# A nanobody against a KTSC domain-containing protein

Our target is a KTSC domain-containing protein from Flavobacteriaceae: MERYRNSSGNSPITHFHISDNSISVWFKDGKKNPYIYPVYEIGNYHFQQLIQRAISGKGLSSYINQNVRNDFIK

Our starting nanobody, numbered sequentially rather than by an antibody scheme, is: QVQLVESGGGLVQAGDSLRLSCAASGRTSNNQGIGWFRQALGKEREFVAVIAWSLDVTYYTDSVKGRFTISRDNAKNTVYLQMNSLKPEDTAVYYCARVDLSYFNRILRGEGIDYWGQGTQVTVSS

A model of the two together, with the target as the first chain:
Amino acid sequence: MERYRNSSGNSPITHFHISDNSISVWFKDGKKNPYIYPVYEIGNYHFQQLIQRAISGKGLSSYINQNVRNDFIK
Amino acid sequence: QVQLVESGGGLVQAGDSLRLSCAASGRTSNNQGIGWFRQALGKEREFVAVIAWSLDVTYYTDSVKGRFTISRDNAKNTVYLQMNSLKPEDTAVYYCARVDLSYFNRILRGEGIDYWGQGTQVTVSS
Repeated sequence: MERYRNSSGNSPITHFHISDNSISVWFKDGKKNPYIYPVYEIGNYHFQQLIQRAISGKGLSSYINQNVRNDFIK
Repeated sequence: QVQLVESGGGLVQAGDSLRLSCAASGRTSNNQGIGWFRQALGKEREFVAVIAWSLDVTYYTDSVKGRFTISRDNAKNTVYLQMNSLKPEDTAVYYCARVDLSYFNRILRGEGIDYWGQGTQVTVSS
């Protein structure tokens, strides 16, 4: 589990973890942490976008909300 | 038994360009990649850039953003670092290494690297 750098300081995301076929995201006060986004659900394009934003420390929460809001494992 | 060979270093003037190459074999998962690191005389080794082998994912340290571009040629099992607008501060021995993006913050600290080659010297004169 890696700390999200939160470059803006305003993201609710605290941590992430990149695995071979999914990305897990922890939200401050999240009731289901971690939120797991598998590549088989979101597709390779969104998977790459989530990873890029996670390692950049910018724009991950907004991207999730706009593109994959409910596509985590329940 | 992973062999990584860096090449392409040299002596150049400020403002010049160089392209470094990292010949590397094998890829095993989406979260694997190649990182470039550098060590200036008397300083600790520092992270420069990383690229994933199988994803369109890159990351650069702030001091090289906009000047350096990391890329790959999967057919040749080679990763490149295109260094433009070189500055004397870029003078260092440059190393490539296999990295695991699952441990990204460790990559930024140069930790968890099992093997360091001899590197390739880049010298930028003013």

Every structure and outcome here is computed, and none comes from a binding measurement.

## The CDR2 and CDR3 contacts

We begin with Leu55His + Phe104Val, and under this pair, predicted binding is worse. In CDR2, Leu55 lies against target Phe47 and Gln48, whereas histidine turns to target Asp20, touching it and hydrogen bonding to its backbone. In CDR3, valine keeps phenylalanine's contact with target Ile55, and adds target Phe16 and a backbone hydrogen bond to target Glu2. Neighbouring contacts shift too. The new bonds may not repay the lost packing on the helix, though we cannot separate the two mutations. The starting design remains the incumbent, our best so far.

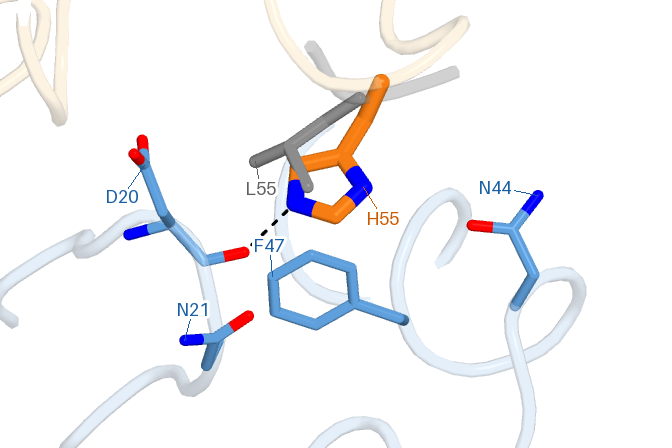
Leu55His near target Asp20 and Phe47, with the old side chain gray, the new one orange and target residues blue. These views use one predicted model apiece and draw its polar contacts as dashes; the text goes by what most predictions agree on, which may be fewer bonds.

Next comes Ser102Thr, and the modelled interaction with the target suffers badly. Ser102, in CDR3, hydrogen bonds to the backbone of Ile18 on a target strand. Threonine keeps the hydroxyl and adds only a methyl group, yet the variant cannot be placed reliably on the target. Perhaps this bond needs a geometry that the extra branch disturbs.

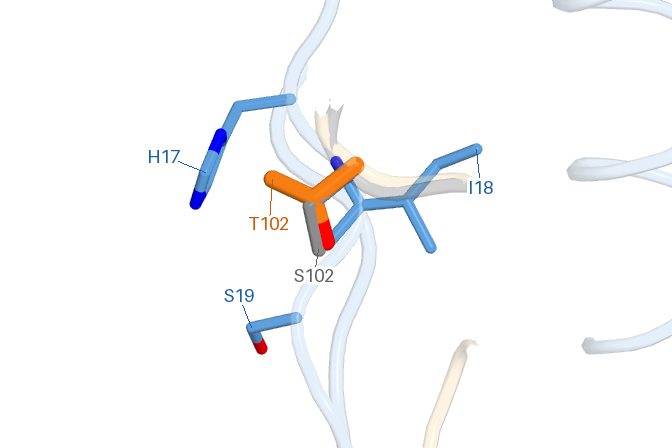
Ser102Thr beside target His17, Ile18 and Ser19.

If you make Val57Met, predicted binding goes down sharply. This CDR2 valine rests on target Ile51 and Ile55, a hydrophobic patch on the helix, and with methionine no dependable complex emerges. Both residues are nonpolar, so I suspect shape: a long, flexible chain may fit poorly where a compact one sits well.

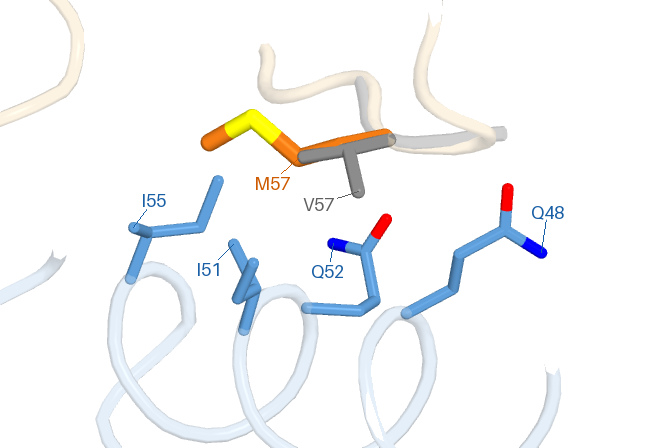
Val57Met with target Gln48, Ile51, Gln52 and Ile55.

Under Ser54Arg + Leu108Val, computed binding is much worse. Ser54 in CDR2 only grazes target Gln48, and Leu108 in CDR3 only grazes target Arg5, yet the variant has no clear binding position. Such slight contacts do not explain the result.

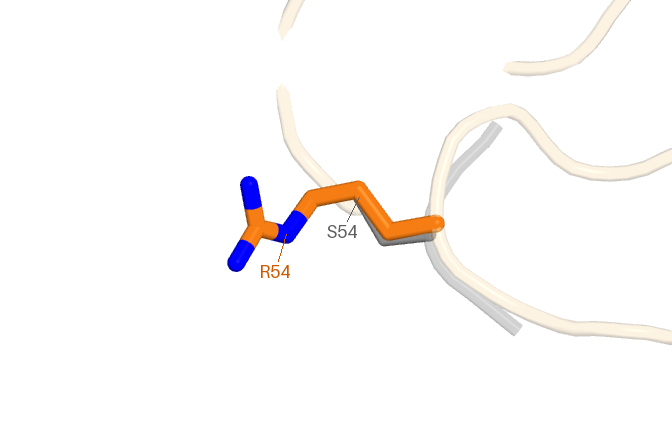
Ser54Arg, with no target residue near enough to be drawn.

With Asn105Gly, the predicted interaction suffers heavily. Asn105 in CDR3 lies against target Glu2, hydrogen bonds to it through both backbone and side chain, and also bonds to the backbone of target Arg3. Glycine removes the side chain and makes the loop more flexible, and either could be why the complex becomes uncertain. We still hold the starting design.

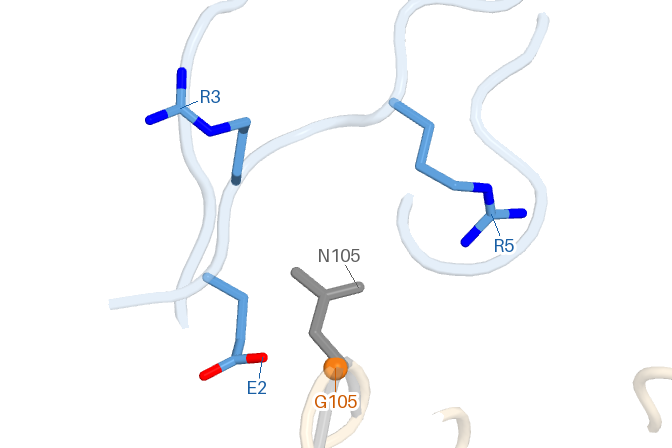
Asn105Gly near target Glu2, Arg3 and Arg5.

## Around target Gln48 and Glu2, and within CDR3

If you make Asp56Asn, predicted binding goes up. This CDR2 residue hydrogen bonds to target Gln48 through its backbone, both before and after. Nearby, binder Val57 gains contact with target Gln52. In CDR3, Phe104 gains a backbone hydrogen bond to target Glu2, while Asn105 stops packing against that glutamate. The mutation removes a negative charge with little change in shape, so a neutral group may settle more easily beside the helix, although its own contact does not show why. This becomes the incumbent.

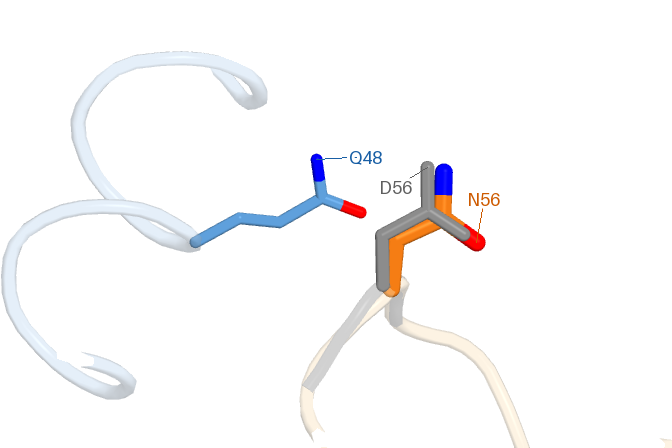
Asp56Asn beside target Gln48.

Under Ala52Leu + Asn105Gln, modelled binding is better. Binder position 52, in CDR2, has no lasting contact with the target as either residue. Gln105 keeps the backbone hydrogen bond to target Glu2 and packs against it, but gives up asparagine's side-chain bonds to Glu2 and Arg3. Meanwhile, binder Leu101 comes to rest on target Ile18 and Ile55, binder Phe104 packs against target Glu2, and binder Asn31 leaves target Ile18.

So those asparagine bonds are dispensable here, and added packing may outweigh them. We cannot say which mutation deserves the credit, and both join Asp56Asn in the incumbent.

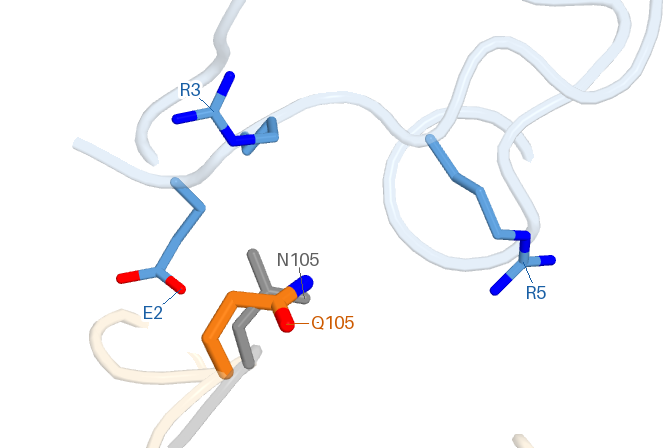
Asn105Gln with target Glu2, Arg3 and Arg5.

With Asp100Ser, the predicted interaction is essentially unaffected. Neither aspartate nor serine at this CDR3 position keeps up a contact with the target, which may be why removing this charge matters so little. We keep Asp100.

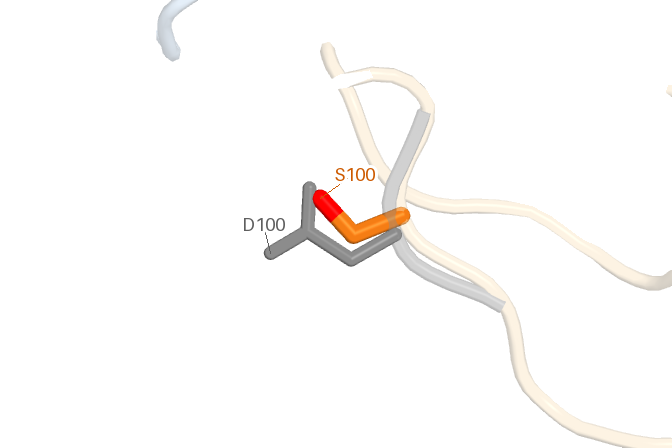
Asp100Ser, with no target residue within drawing range.

## The helix face and its borders

If you make Leu55Thr + Tyr59Phe, computed binding goes down steeply, and the variant finds no convincing position. Threonine offers less nonpolar surface than leucine to target Phe47 and Gln48. Tyr59, also in CDR2, touches target Ile55 and hydrogen bonds to target Arg5, and phenylalanine keeps its ring but lacks the hydroxyl for that bond. Either loss could be responsible.

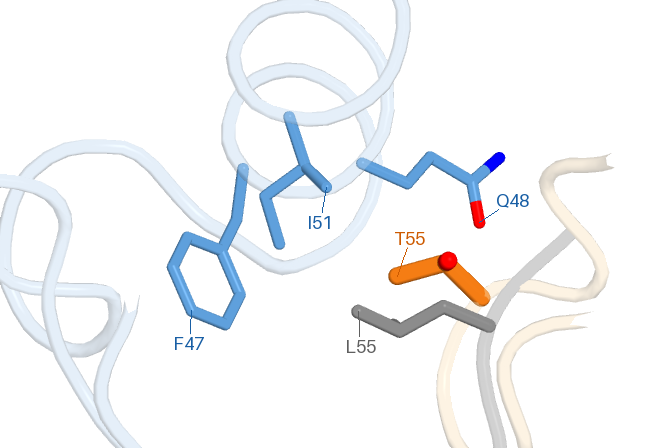
Leu55Thr near target Phe47, Gln48 and Ile51.

Under Phe104Lys, predicted binding is far worse. The incumbent's phenylalanine lies against target Glu2 and Ile55, with its backbone bonded to Glu2. You might expect lysine to pair with that glutamate, but no reliable complex forms. The likely cost is putting a charge where a nonpolar side chain covers an isoleucine.

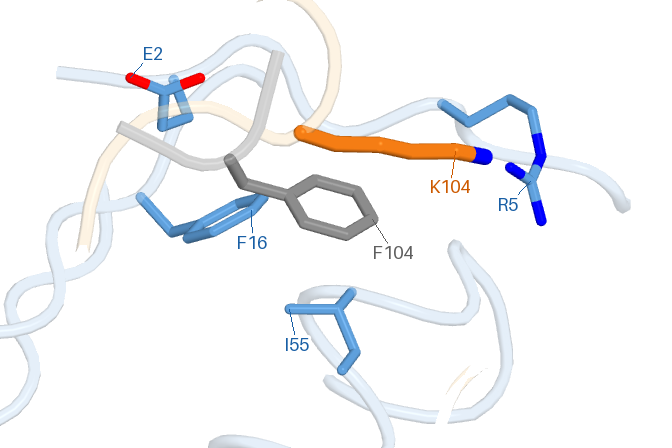
Phe104Lys among target Glu2, Arg5, Phe16 and Ile55.

With Tyr59Glu + Ser102Asn, the modelled interaction suffers greatly, and here we can inspect the new contacts. Glu59 touches target Ile55 and Ser56 but loses tyrosine's hydrogen bond to target Arg5, despite the complementary charge. Asn102 keeps the bond to the backbone of target Ile18 and adds packing against His17 and Ile18.

Around them, binder Leu101 loses target Ile18, binder Phe104 stops packing on target Glu2, and binder Asn31 moves from target Ser19 to Ile18. A carboxylate beside an isoleucine may be costly, or the larger residue at 102 may displace its neighbours. The incumbent stands.

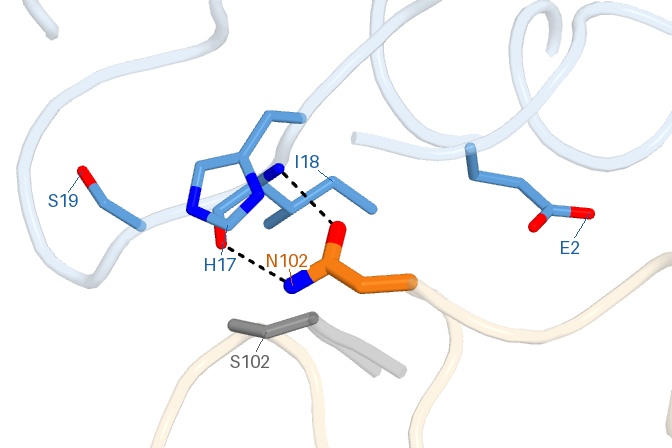
Ser102Asn with target Glu2, His17, Ile18 and Ser19.

If you make Asn31Ala + Thr58Ile, predicted binding falls a long way, leaving no trustworthy arrangement to examine. Asn31 in CDR1 touches target Ser19, and alanine shortens its reach. Thr58 in CDR2 bonds to target Gln52 through its backbone, which isoleucine could in principle still do. These contacts do not tell us which mutation does the harm.

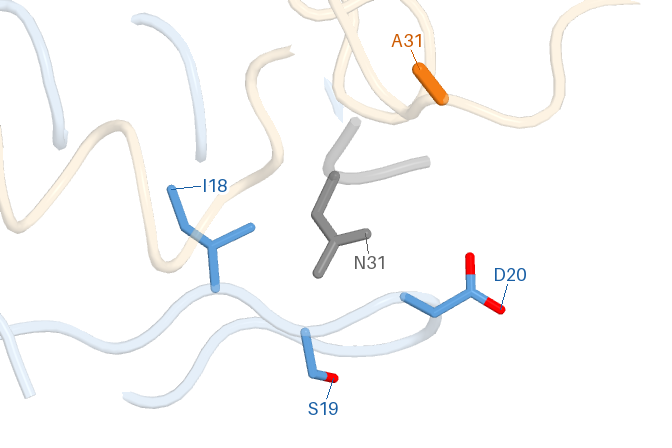
Asn31Ala near target Ile18, Ser19 and Asp20.

Under Leu55Asp, computed binding is much worse, and the variant has no settled place on the target. This step isolates binder position 55. Leucine covers target Phe47 and Gln48, while aspartate would have to shed water to press its charge against an aromatic ring. A need for nonpolar bulk would also fit our histidine and threonine variants.

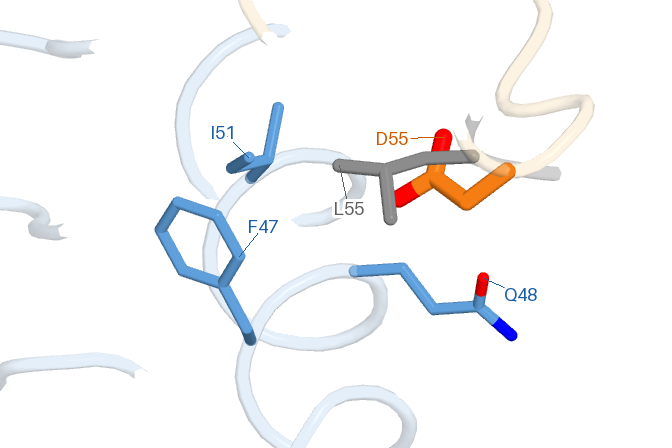
Leu55Asp facing target Phe47, Gln48 and Ile51.

## Between the strand and the helix

With Leu101Trp + Ser102Pro, the predicted interaction suffers severely, and the complex is left unresolved. Leu101 bridges target Ile18 on the strand and Ile55 on the helix, a space tryptophan may overfill. Proline removes the hydroxyl available to the backbone of target Ile18 and constrains CDR3. Either could be enough.

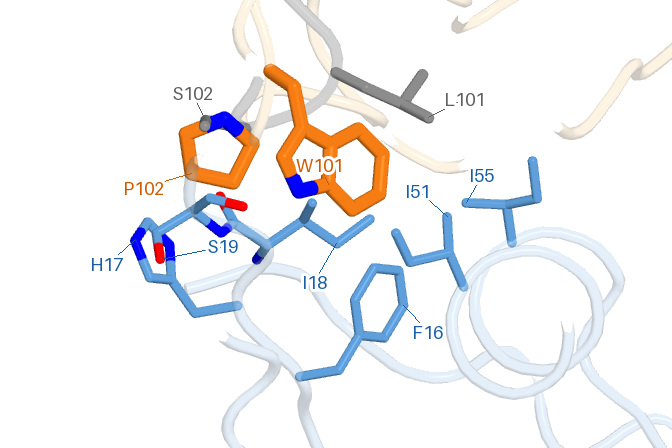
Leu101Trp + Ser102Pro with target Phe16, Ile18, Ile51 and Ile55.

If you make Leu55Pro + Asn56Phe, modelled binding drops sharply, with no dependable fit. Proline takes away leucine's reach toward target Phe47 and Gln48. Together with a bulky phenylalanine next door, it may also distort the CDR2 backbone where Asn56 bonds to target Gln48.

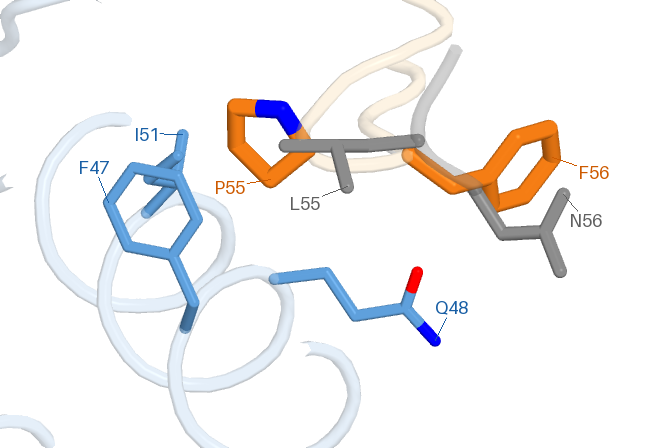
Leu55Pro + Asn56Phe beside target Phe47, Gln48 and Ile51.

Under Tyr59Trp + Ser102Arg, predicted binding is far worse, and the binder's position is uncertain. Tryptophan might still cover target Ile55, but it lacks tyrosine's hydroxyl for target Arg5. Arginine brings a long, charged chain to the spot where serine meets the backbone of target Ile18. Both add bulk, so crowding is plausible at either site.

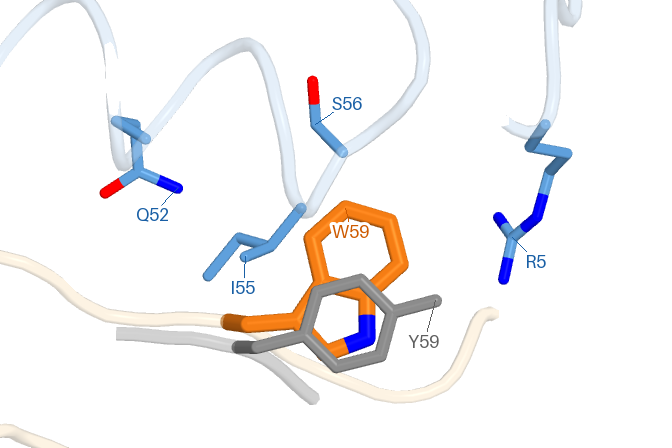
Tyr59Trp near target Arg5, Gln52, Ile55 and Ser56.

With Val57Arg + Phe104Tyr, the computed interaction suffers badly, and no clear complex emerges. The incumbent's Val57 nestles against target Gln48, Ile51 and Gln52, where arginine, like methionine, may be too long. Tyrosine adds a hydroxyl to the ring that lies on target Glu2 and Ile55, but we cannot judge it apart from the arginine.

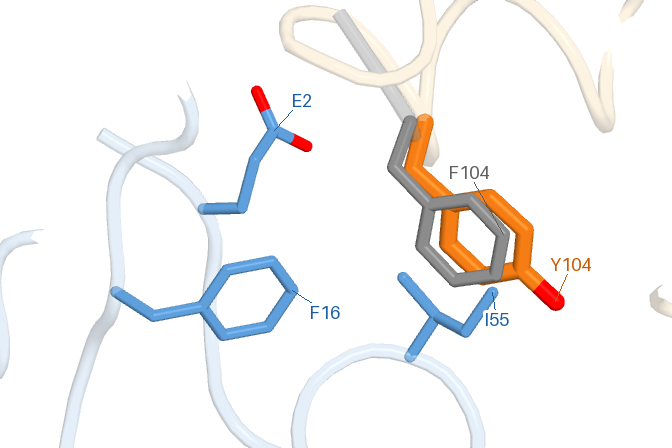
Phe104Tyr with target Glu2, Phe16 and Ile55.

If you make Ser102Asp, predicted binding goes down a great deal, and the variant cannot be placed with confidence. Serine's hydroxyl can donate a hydrogen bond to the backbone of target Ile18, which a charged aspartate cannot. Since threonine also fares badly, I infer that both bonding chemistry and shape matter here.

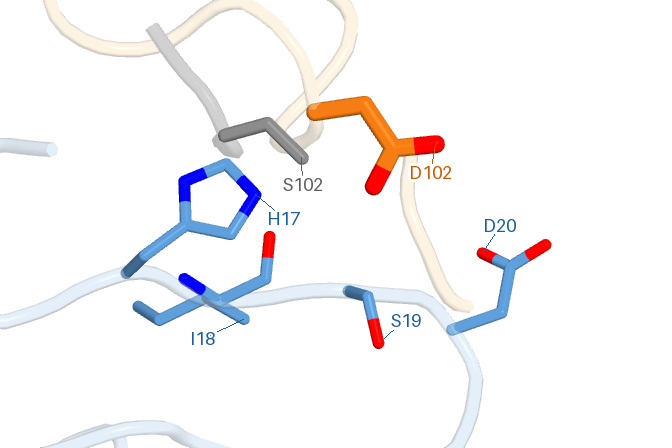
Ser102Asp beside target His17, Ile18, Ser19 and Asp20.

## The interface as a whole

Our best design carries Ala52Leu + Asp56Asn + Asn105Gln: QVQLVESGGGLVQAGDSLRLSCAASGRTSNNQGIGWFRQALGKEREFVAVILWSLNVTYYTDSVKGRFTISRDNAKNTVYLQMNSLKPEDTAVYYCARVDLSYFQRILRGEGIDYWGQGTQVTVSS

It is predicted to bind far better than the starting nanobody, although its modelled interface is only moderately confident.

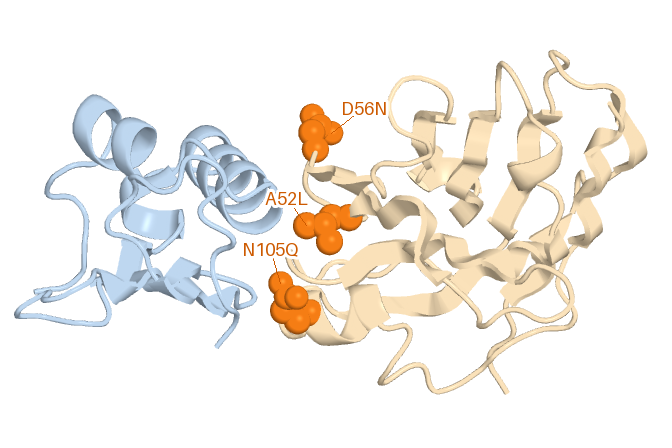
The whole final complex, with the target pale blue, the binder pale orange and the changed side chains as orange spheres.

So what does this target want? Along its helix, the predictions favor nonpolar side chains of the right shape: binder Leu55 on target Phe47, compact Val57 on target Ile51, and Leu101 and Phe104 on target Ile55. They favor neutral Asn56 over aspartate, with the backbones of binder residues 56 and 58 bonding to target Gln48 and Gln52.

Around that patch, they favor small Ser102 against the backbone of target Ile18, and Tyr59 reaching target Arg5, though that tyrosine is only ever changed alongside another residue. Binder Asn30 and Asn31 hold the edge at target Asp20 and Ser19. At target Glu2, they favor a polar side chain at binder position 105, with glutamine preferred when accompanied by Leu52.

They argue against a charge like aspartate at binder position 55 or lysine at 104, a longer chain at 57, glycine at 105, and even a modest change to Ser102.